# Changing an antibody Fv against a bacterial ArsR-type protein

The target is a bacterial HTH arsR-type domain-containing protein: MNRVVTNIDDVATILKLLGDKTRLTMMALLDNKNCCVCELVEFFQMSQPAISQHLRKLKDAGLLNETKKAQWVFYSVNKEHEMYSLIQDILAHVPDQQEKLKELEEKGTRILCE

The starting binder is an antibody Fv: VH: QVQLTESGPGLVAPSQSLSITCTVSGFSDDEHIDHWVRQPPGKGLEWLVVIGIEGEKSYNSALKSRLSISKDNSKSQVFLKMNSLQTDDTAMYYCARTASMGYWGQGTTLTVSS VL: DIELTQSPATLSVTPGDSVSLSCRASQSVGAFLHWYQQKSHESPRLLIKYVIFLLSGIPSRFSGSGSGTDFTLSINSVETEDFGMYFCQQGFSEAYTFGGGTKLEIK

Computed backbone of the complex, before any changes:
Amino acid sequence: MNRVVTNIDDVATILKLLGDKTRLTMMALLDNKNCCVCELVEFFQMSQPAISQHLRKLKDAGLLNETKKAQWVFYSVNKEHEMYSLIQDILAHVPDQQEKLKELEEKGTRILCE
Amino acid sequence: QVQLTESGPGLVAPSQSLSITCTVSGFSDDEHIDHWVRQPPGKGLEWLVVIGIEGEKSYNSALKSRLSISKDNSKSQVFLKMNSLQTDDTAMYYCARTASMGYWGQGTTLTVSS
Amino acid sequence: DIELTQSPATLSVTPGDSVSLSCRASQSVGAFLHWYQQKSHESPRLLIKYVIFLLSGIPSRFSGSGSGTDFTLSINSVETEDFGMYFCQQGFSEAYTFGGGTKLEIK
Repeated sequence: MNRVVTNIDDVATILKLLGDKTRLTMMALLDNKNCCVCELVEFFQMSQPAISQHLRKLKDAGLLNETKKAQWVFYSVNKEHEMYSLIQDILAHVPDQQEKLKELEEKGTRILCE
Repeated sequence: QVQLTESGPGLVAPSQSLSITCTVSGFSDDEHIDHWVRQPPGKGLEWLVVIGIEGEKSYNSALKSRLSISKDNSKSQVFLKMNSLQTDDTAMYYCARTASMGYWGQGTTLTVSS
Repeated sequence: DIELTQSPATLSVTPGDSVSLSCRASQSVGAFLHWYQQKSHESPRLLIKYVIFLLSGIPSRFSGSGSGTDFTLSINSVETEDFGMYFCQQGFSEAYTFGGGTKLEIK
């Protein structure tokens, strides 16, 4: 079965966004788990403004869903995006981020906003 | 175990420059956010500068013209430089690691005196 | 820059008392508020990160609350080892800031 063909500009936009190491890792993490900004700051060891800037770029491209729960803002991958199958193909080549999450939990540095 | 150790000149004349080195051990990698913080005698804590894992830097707004930060991951070292020292720069200088400053060195005293 | 105002400046108590330390931000810092303890002649020690998350090894009598601009560190039944300085710190803006501190001392 052939995949749905989209225009070159849309594919190029996705590739530019995911060509950044931090954003690629974010997508790999968020495809499997909802995370709040605080969890991402701890995971990436980057400042809150830097994390929020990456999230904004992904959200503006329609790649993320944002959900508010109490004081927390959670992000997850928008699995309804028309190019989600392309994103999955890319992420299949990215190492599983669960081992790093486990390492942070064992050191007592991982937080859970829920 | 994790250890951060500051090394600096101790005594410096006014108008001179400060160079302090933070040596870090006990982390599995050096991909972490790092801070410098100072504390004048009998006073509170003053955040100076941070360097993130992408090389992004943010500075205390009042001091930014006099501060620089750098790191050498191959030696697990973080460096602070501060120019144009005055007597009110006399303080204990700390390095700290992680986004929430979960790890602190023991500090090194700087005295700025004629 | 975001100013953090801690109150009271000094809090004199007897061991066994329960206390609350206030930190008020000049503008919202969301949940990017941390609490540190500093005993005499020691480095600061992280107690609570992101308002409510207690670090491993910190006694459960410590807790944090608040959001936005108003934050509280609570100590239920103060022990003699708890006396010292307490600082709040915001990690929300590009220029991080500490509060002026609260001294917890024996009455």

Numbering runs sequentially along each chain, rather than by an antibody scheme. Every structure and binding outcome here comes from computation, not experiment.

The site centres on target V37 to P49, a stretch of helix and loop, and includes target Q71, W72 and the segment from E103 to C113. Initially, the heavy chain sits mainly against target Q45 and M46. The light chain covers target V37, C38, W72, I111 and L112 and makes polar contacts with E42. Each variant is compared with the baseline, the best design so far.

## 1. Heavy-chain I33F and T98V

Heavy-chain I33, in CDR-H1, rests against target Q45, which T98 in CDR-H3 only grazes. The variant ranks lower and is dropped.

F33 spreads across target Q45, M46 and S47, but heavy-chain I53 and E54 lose their packing on M46, and E54 loses its hydrogen bond to target T22. The rigid ring may crowd CDR-H2, although T98V could also contribute.

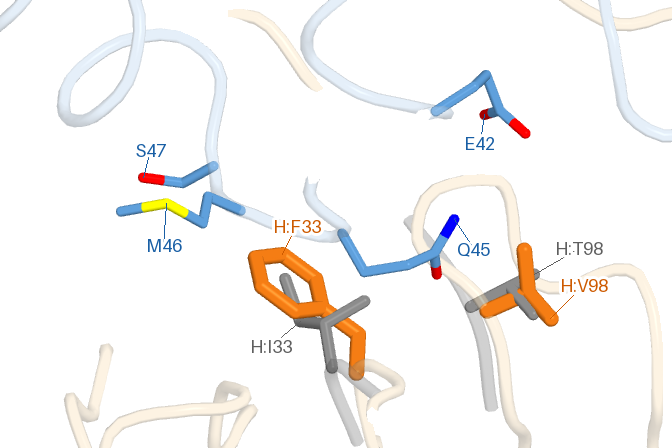
Heavy-chain I33F and T98V near target E42, Q45, M46 and S47, with old side chains gray, new ones orange and target residues blue. Dashes in these pictures mark polar contacts in a single prediction; the discussion ignores those that don't recur across predictions.

## 2. Heavy-chain E31K and light-chain F32L

Heavy-chain E31 brushes target Q45, while light-chain F32, in CDR-L1, covers target V37, C38, V41 and Q48. This pair is predicted to bind worse, so the baseline stands.

No reliable pose emerges to show new contacts. Leucine may cover this largely nonpolar patch less fully than a ring, but the charge reversal cannot be excluded as the cause.

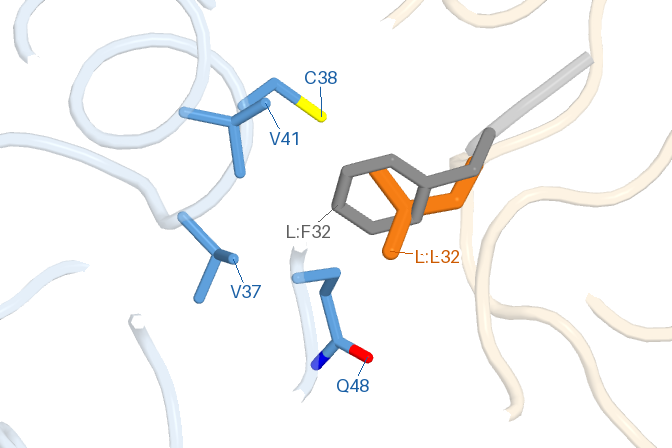
Light-chain F32L with target V37, C38, V41 and Q48.

## 3. Heavy-chain E54D and light-chain Y50W

Heavy-chain E54 hydrogen-bonds to target T22 and lies against M46, close to the like-charged D20. Light-chain Y50, in CDR-L2, nestles among target C38, E42 and I111 and hydrogen-bonds to E42. The variant ranks far lower and is discarded.

Its placement on the target is uncertain. Tryptophan is bulkier and lacks tyrosine's hydroxyl, while aspartate has less reach than glutamate, so either change might break a hydrogen bond.

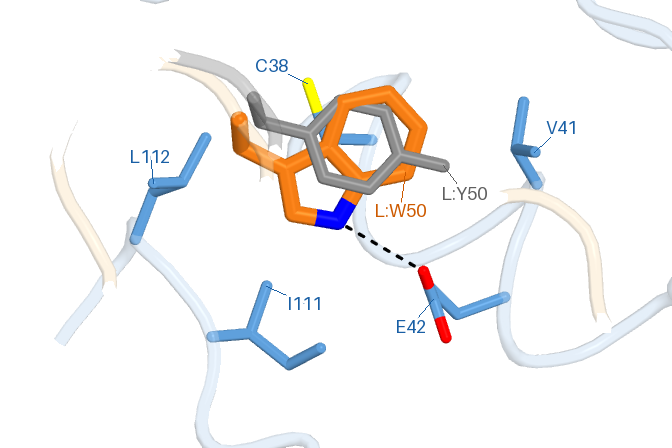
Light-chain Y50W with target C38, V41, E42, I111 and L112.

## 4. Light-chain F32Y and F92Y

Light-chain F32 covers the patch around target V37 and shares target Q48 with F92 of CDR-L3. Adding a hydroxyl to each ring is expected to reduce affinity sharply, and neither change is kept.

Again, no dependable pose is available. One possibility is that the surface beneath light-chain position 32 offers a hydroxyl neither room nor a partner.

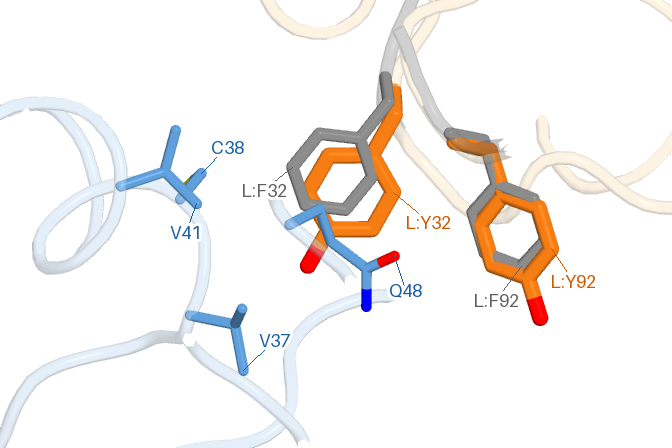
Light-chain F32Y and F92Y with target V37, C38, V41 and Q48.

## 5. Heavy-chain H32Y and I33M

Both CDR-H1 residues meet target Q45, H32 faintly and I33 closely. The variant is predicted to bind better and becomes the baseline.

Y32 leans on Q45 and hydrogen-bonds to target K107. M33 spans target Q45 to S47, with a backbone hydrogen bond to Q45. Heavy-chain S100 and Y103 and light-chain K49 also gain hydrogen bonds. Phenylalanine reaches the same residues as M33, so methionine may help by fitting more flexibly, though the benefit could equally come from Y32.

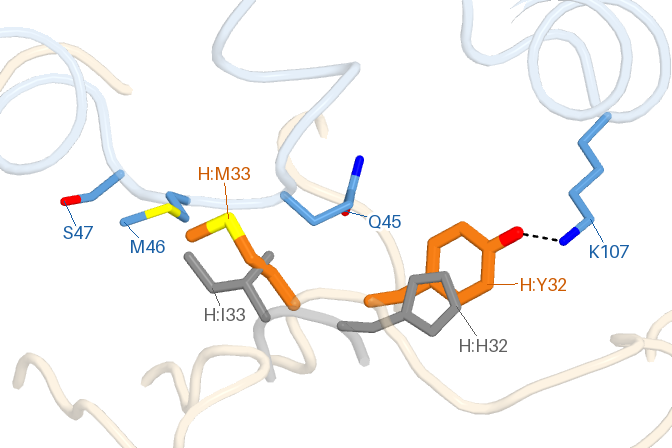
Heavy-chain H32Y and I33M with target Q45, M46, S47 and K107.

## 6. Heavy-chain G102Q and light-chain F53H

Heavy-chain G102, in CDR-H3, has no consistent contact, whereas light-chain F53, in CDR-L2, lies against target W72, I111 and L112. The ranking hardly moves, and the baseline stays.

Q102 hydrogen-bonds to the backbone of target G108 as light-chain K49 loses that bond. The smaller, more polar H53 only skims W72 and L112. Gains and losses may cancel.

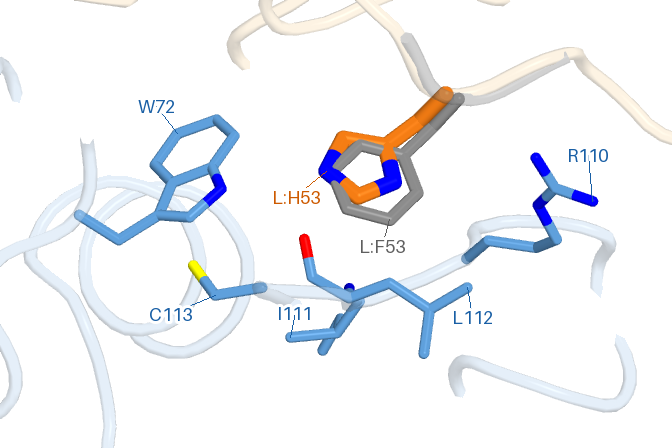
Light-chain F53H with target W72 and R110 to C113.

## 7. Heavy-chain M101L and light-chain F92Y

Heavy-chain M101, in CDR-H3, makes no lasting contact. Light-chain F92 holds target Q48 through packing and a backbone hydrogen bond. Predicted binding is about the same, so neither change is adopted.

L101 remains unengaged, and Y92 still rests on Q48. This tolerance suggests that F32Y is the more damaging change in variant 4, though the backgrounds differ.

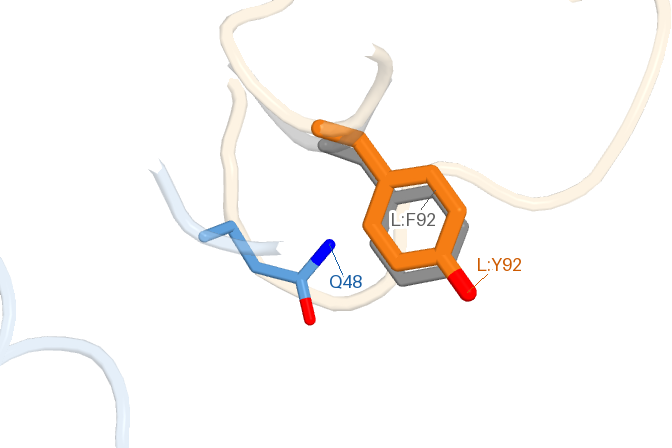
Light-chain F92Y beside target Q48.

## 8. Heavy-chain I53L and Y103W

Heavy-chain I53, in CDR-H2, now lightly touches target F44 and Q45, and Y103, in CDR-H3, hydrogen-bonds to the backbone of target K107. The variant ranks about level and is set aside.

L53 packs against target M46 and bonds backbone to backbone with Q45, while heavy-chain G26, F27 and E56 gain contacts. However, heavy-chain S28, Y32 and position 103 lose hydrogen bonds to K107, apparently an even trade.

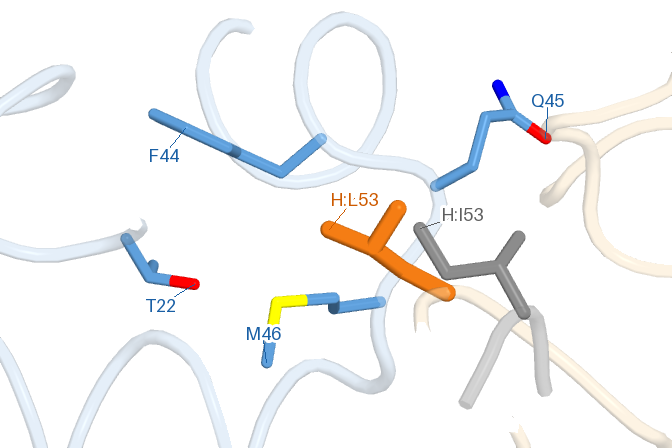
Heavy-chain I53L with target T22, F44, Q45 and M46.

## 9. Heavy-chain D29I and light-chain F92V

Heavy-chain D29, in CDR-H1, grazes target K107, and light-chain F92 sits on target Q48. Expected affinity is essentially unchanged, as is the baseline.

I29 settles against target E103, and K107 exchanges heavy-chain partners. V92 still reaches Q48, suggesting that this contact does not require a ring.

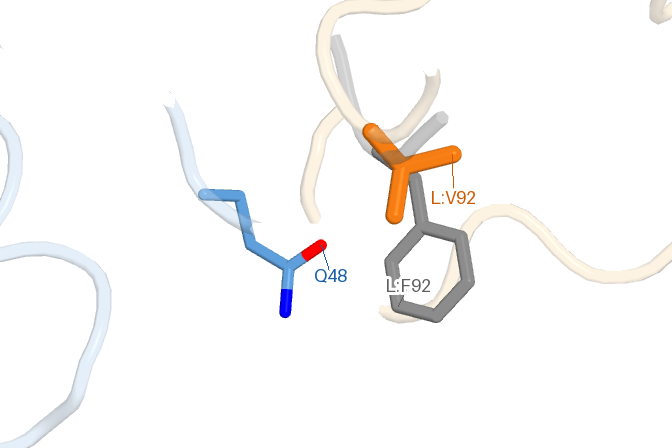
Light-chain F92V beside target Q48.

## 10. Heavy-chain S28G and T98Y

Heavy-chain S28, in CDR-H1, hydrogen-bonds to target K107, while T98 brushes target Q45 and T109. This pair ranks alongside the baseline and is not retained.

Y98 presses against T109, but G28 loses steady contact, and heavy-chain M33 and Y103 and light-chain K49 give up hydrogen bonds. The added packing may merely offset these losses.

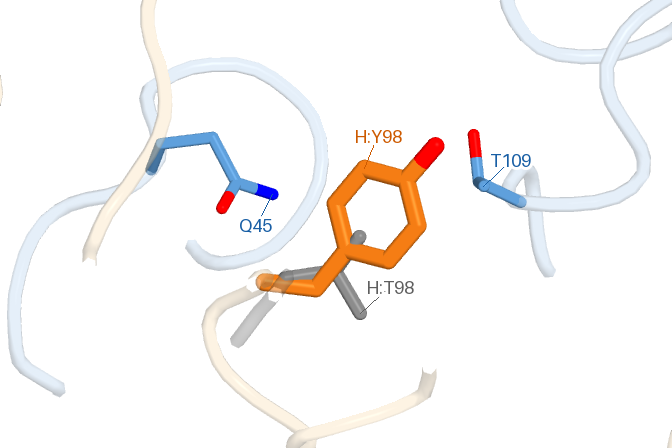
Heavy-chain T98Y with target Q45 and T109.

## 11. Light-chain F53Y and S93F

Light-chain F53 contacts target W72, I111 and L112, and S93, in CDR-L3, just reaches target P49. The changes are expected to reduce affinity and are dropped.

Y53 hydrogen-bonds to the L112 backbone but leaves W72, as does light-chain I52. F93 finds no stable partner, and heavy-chain S28 and Y32 lose their bonds to target K107. Uncovering the tryptophan plausibly costs more than the new bond returns.

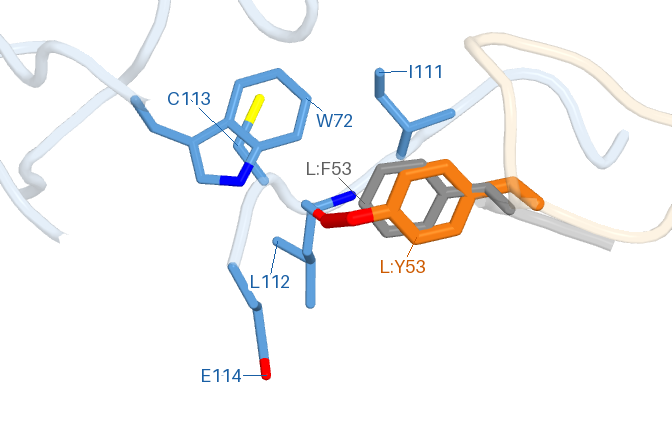
Light-chain F53Y with target W72 and I111 to E114.

## 12. Heavy-chain D29H and light-chain A31V

Heavy-chain D29 has only a glancing contact with target K107, and light-chain A31, in CDR-L1, rests on target W72. The variant ranks higher, and both changes carry forward.

H29 hydrogen-bonds to target E103, while V31 reaches target Q71 as well as W72. Replacing an acid near a glutamate and modestly enlarging a nonpolar contact could both help. The improvement comes despite losses, including the salt bridge from light-chain K49 to target E42.

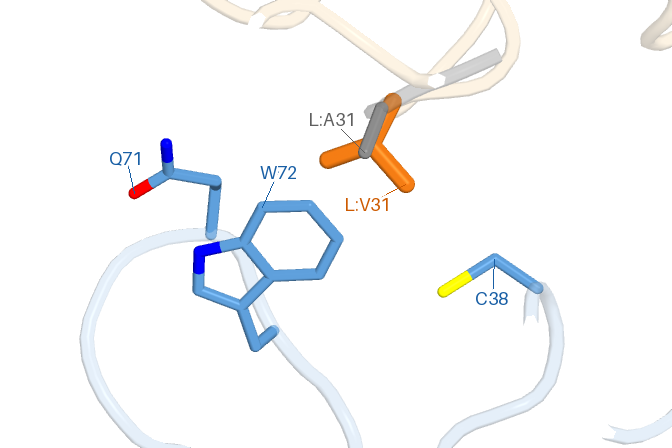
Light-chain A31V with target C38, Q71 and W72.

## 13. Heavy-chain S100P and light-chain V31L

Heavy-chain S100, in CDR-H3, hydrogen-bonds to target E42, and light-chain V31 spans target Q71 and W72. Predicted to bind far worse, this variant is discarded.

Proline cannot donate a hydrogen bond and scarcely meets E42, while L31 keeps W72 but loses Q71. Light-chain K49 regains its salt bridge but loses its bond to target G108. The missing serine bond, a constrained loop or a poorer leucine fit might each contribute.

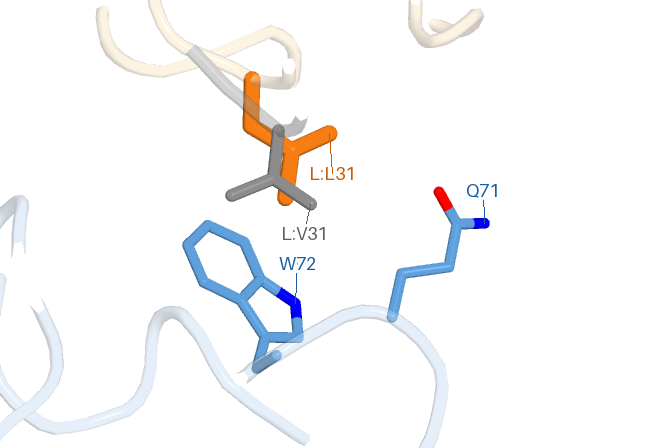
Light-chain V31L with target Q71 and W72.

## 14. Heavy-chain G102Q and Y103F

Heavy-chain G102 has no regular partner, and Y103 hydrogen-bonds to the backbone of target K107. The pair is expected to enhance affinity and enters the baseline.

Q102 now bonds to that backbone and to target T109, while F103 packs against K107. Farther away, heavy-chain E54 gains a salt bridge with target K21. Glutamine seems to take over tyrosine's polar role. G102Q brings no net gain in variant 6, so its accompanying change or background probably matters.

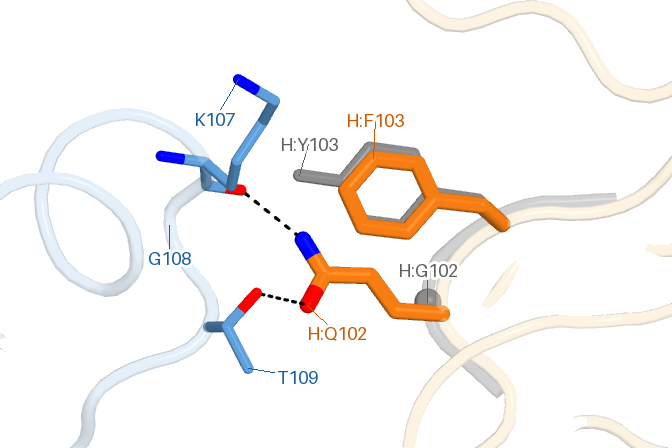
Heavy-chain G102Q and Y103F with target K107, G108 and T109.

## 15. Heavy-chain M101L and light-chain E94D

Heavy-chain M101 still lacks a steady contact, and light-chain E94, in CDR-L3, lies against target P49. The variant ranks about the same, leaving the baseline in place.

L101 adds no contact. D94 keeps P49 and hydrogen-bonds to target S47; the contacts do not explain why this brings no gain.

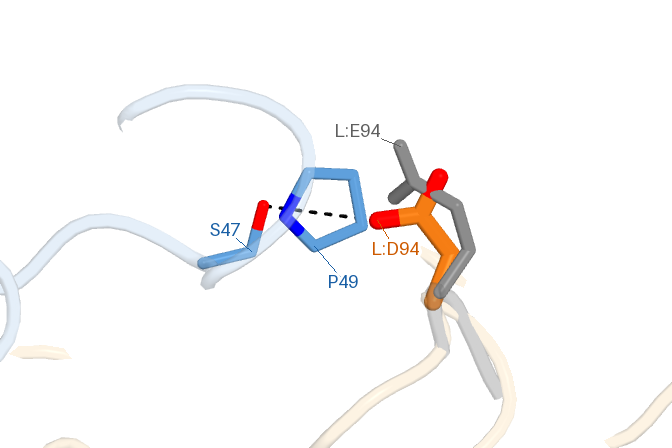
Light-chain E94D with target S47 and P49.

## What this target wants from a binder

The best design is variant 14, which ranks far higher than the start and has a confidently predicted interface. It carries heavy-chain D29H, H32Y, I33M, G102Q and Y103F, plus light-chain A31V.

Its sequence is: VH: QVQLTESGPGLVAPSQSLSITCTVSGFSHDEYMDHWVRQPPGKGLEWLVVIGIEGEKSYNSALKSRLSISKDNSKSQVFLKMNSLQTDDTAMYYCARTASMQFWGQGTTLTVSS VL: DIELTQSPATLSVTPGDSVSLSCRASQSVGVFLHWYQQKSHESPRLLIKYVIFLLSGIPSRFSGSGSGTDFTLSINSVETEDFGMYFCQQGFSEAYTFGGGTKLEIK

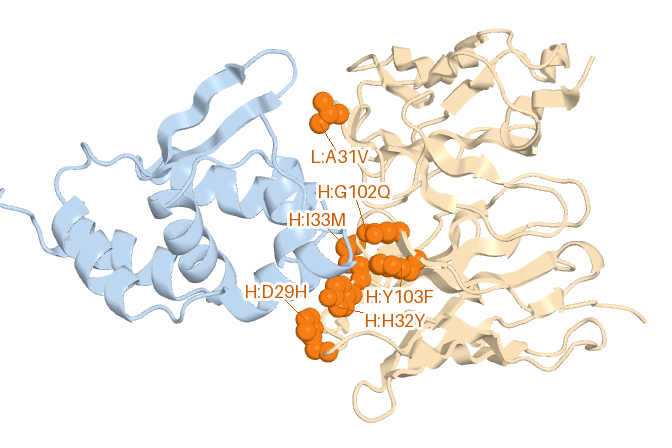
The whole final complex, with the target pale blue, the binder pale orange and side chains that differ from the start as orange spheres.

Because the changes come in pairs, preferences at single positions remain inferences. On the light chain, the predictions favor nonpolar cover: F32 on target V37 and C38, and compact V31 with I52 and F53 around target W72. Target E42 is best matched by polar partners, namely light-chain K49 and Y50 and heavy-chain S100.

On the heavy chain, they favor aromatic Y32 and flexible M33 at target Q45, a hydrogen-bonding H29 facing target E103, and the amide of Q102 beside the ring of F103 near target K107. Heavy-chain position 101 and light-chain position 92 appear tolerant.

The predictions discourage variants that put hydroxyls on light-chain F32 or F53, shrink light-chain F32, enlarge light-chain V31 or Y50, or place phenylalanine at heavy-chain 33 or proline at heavy-chain 100.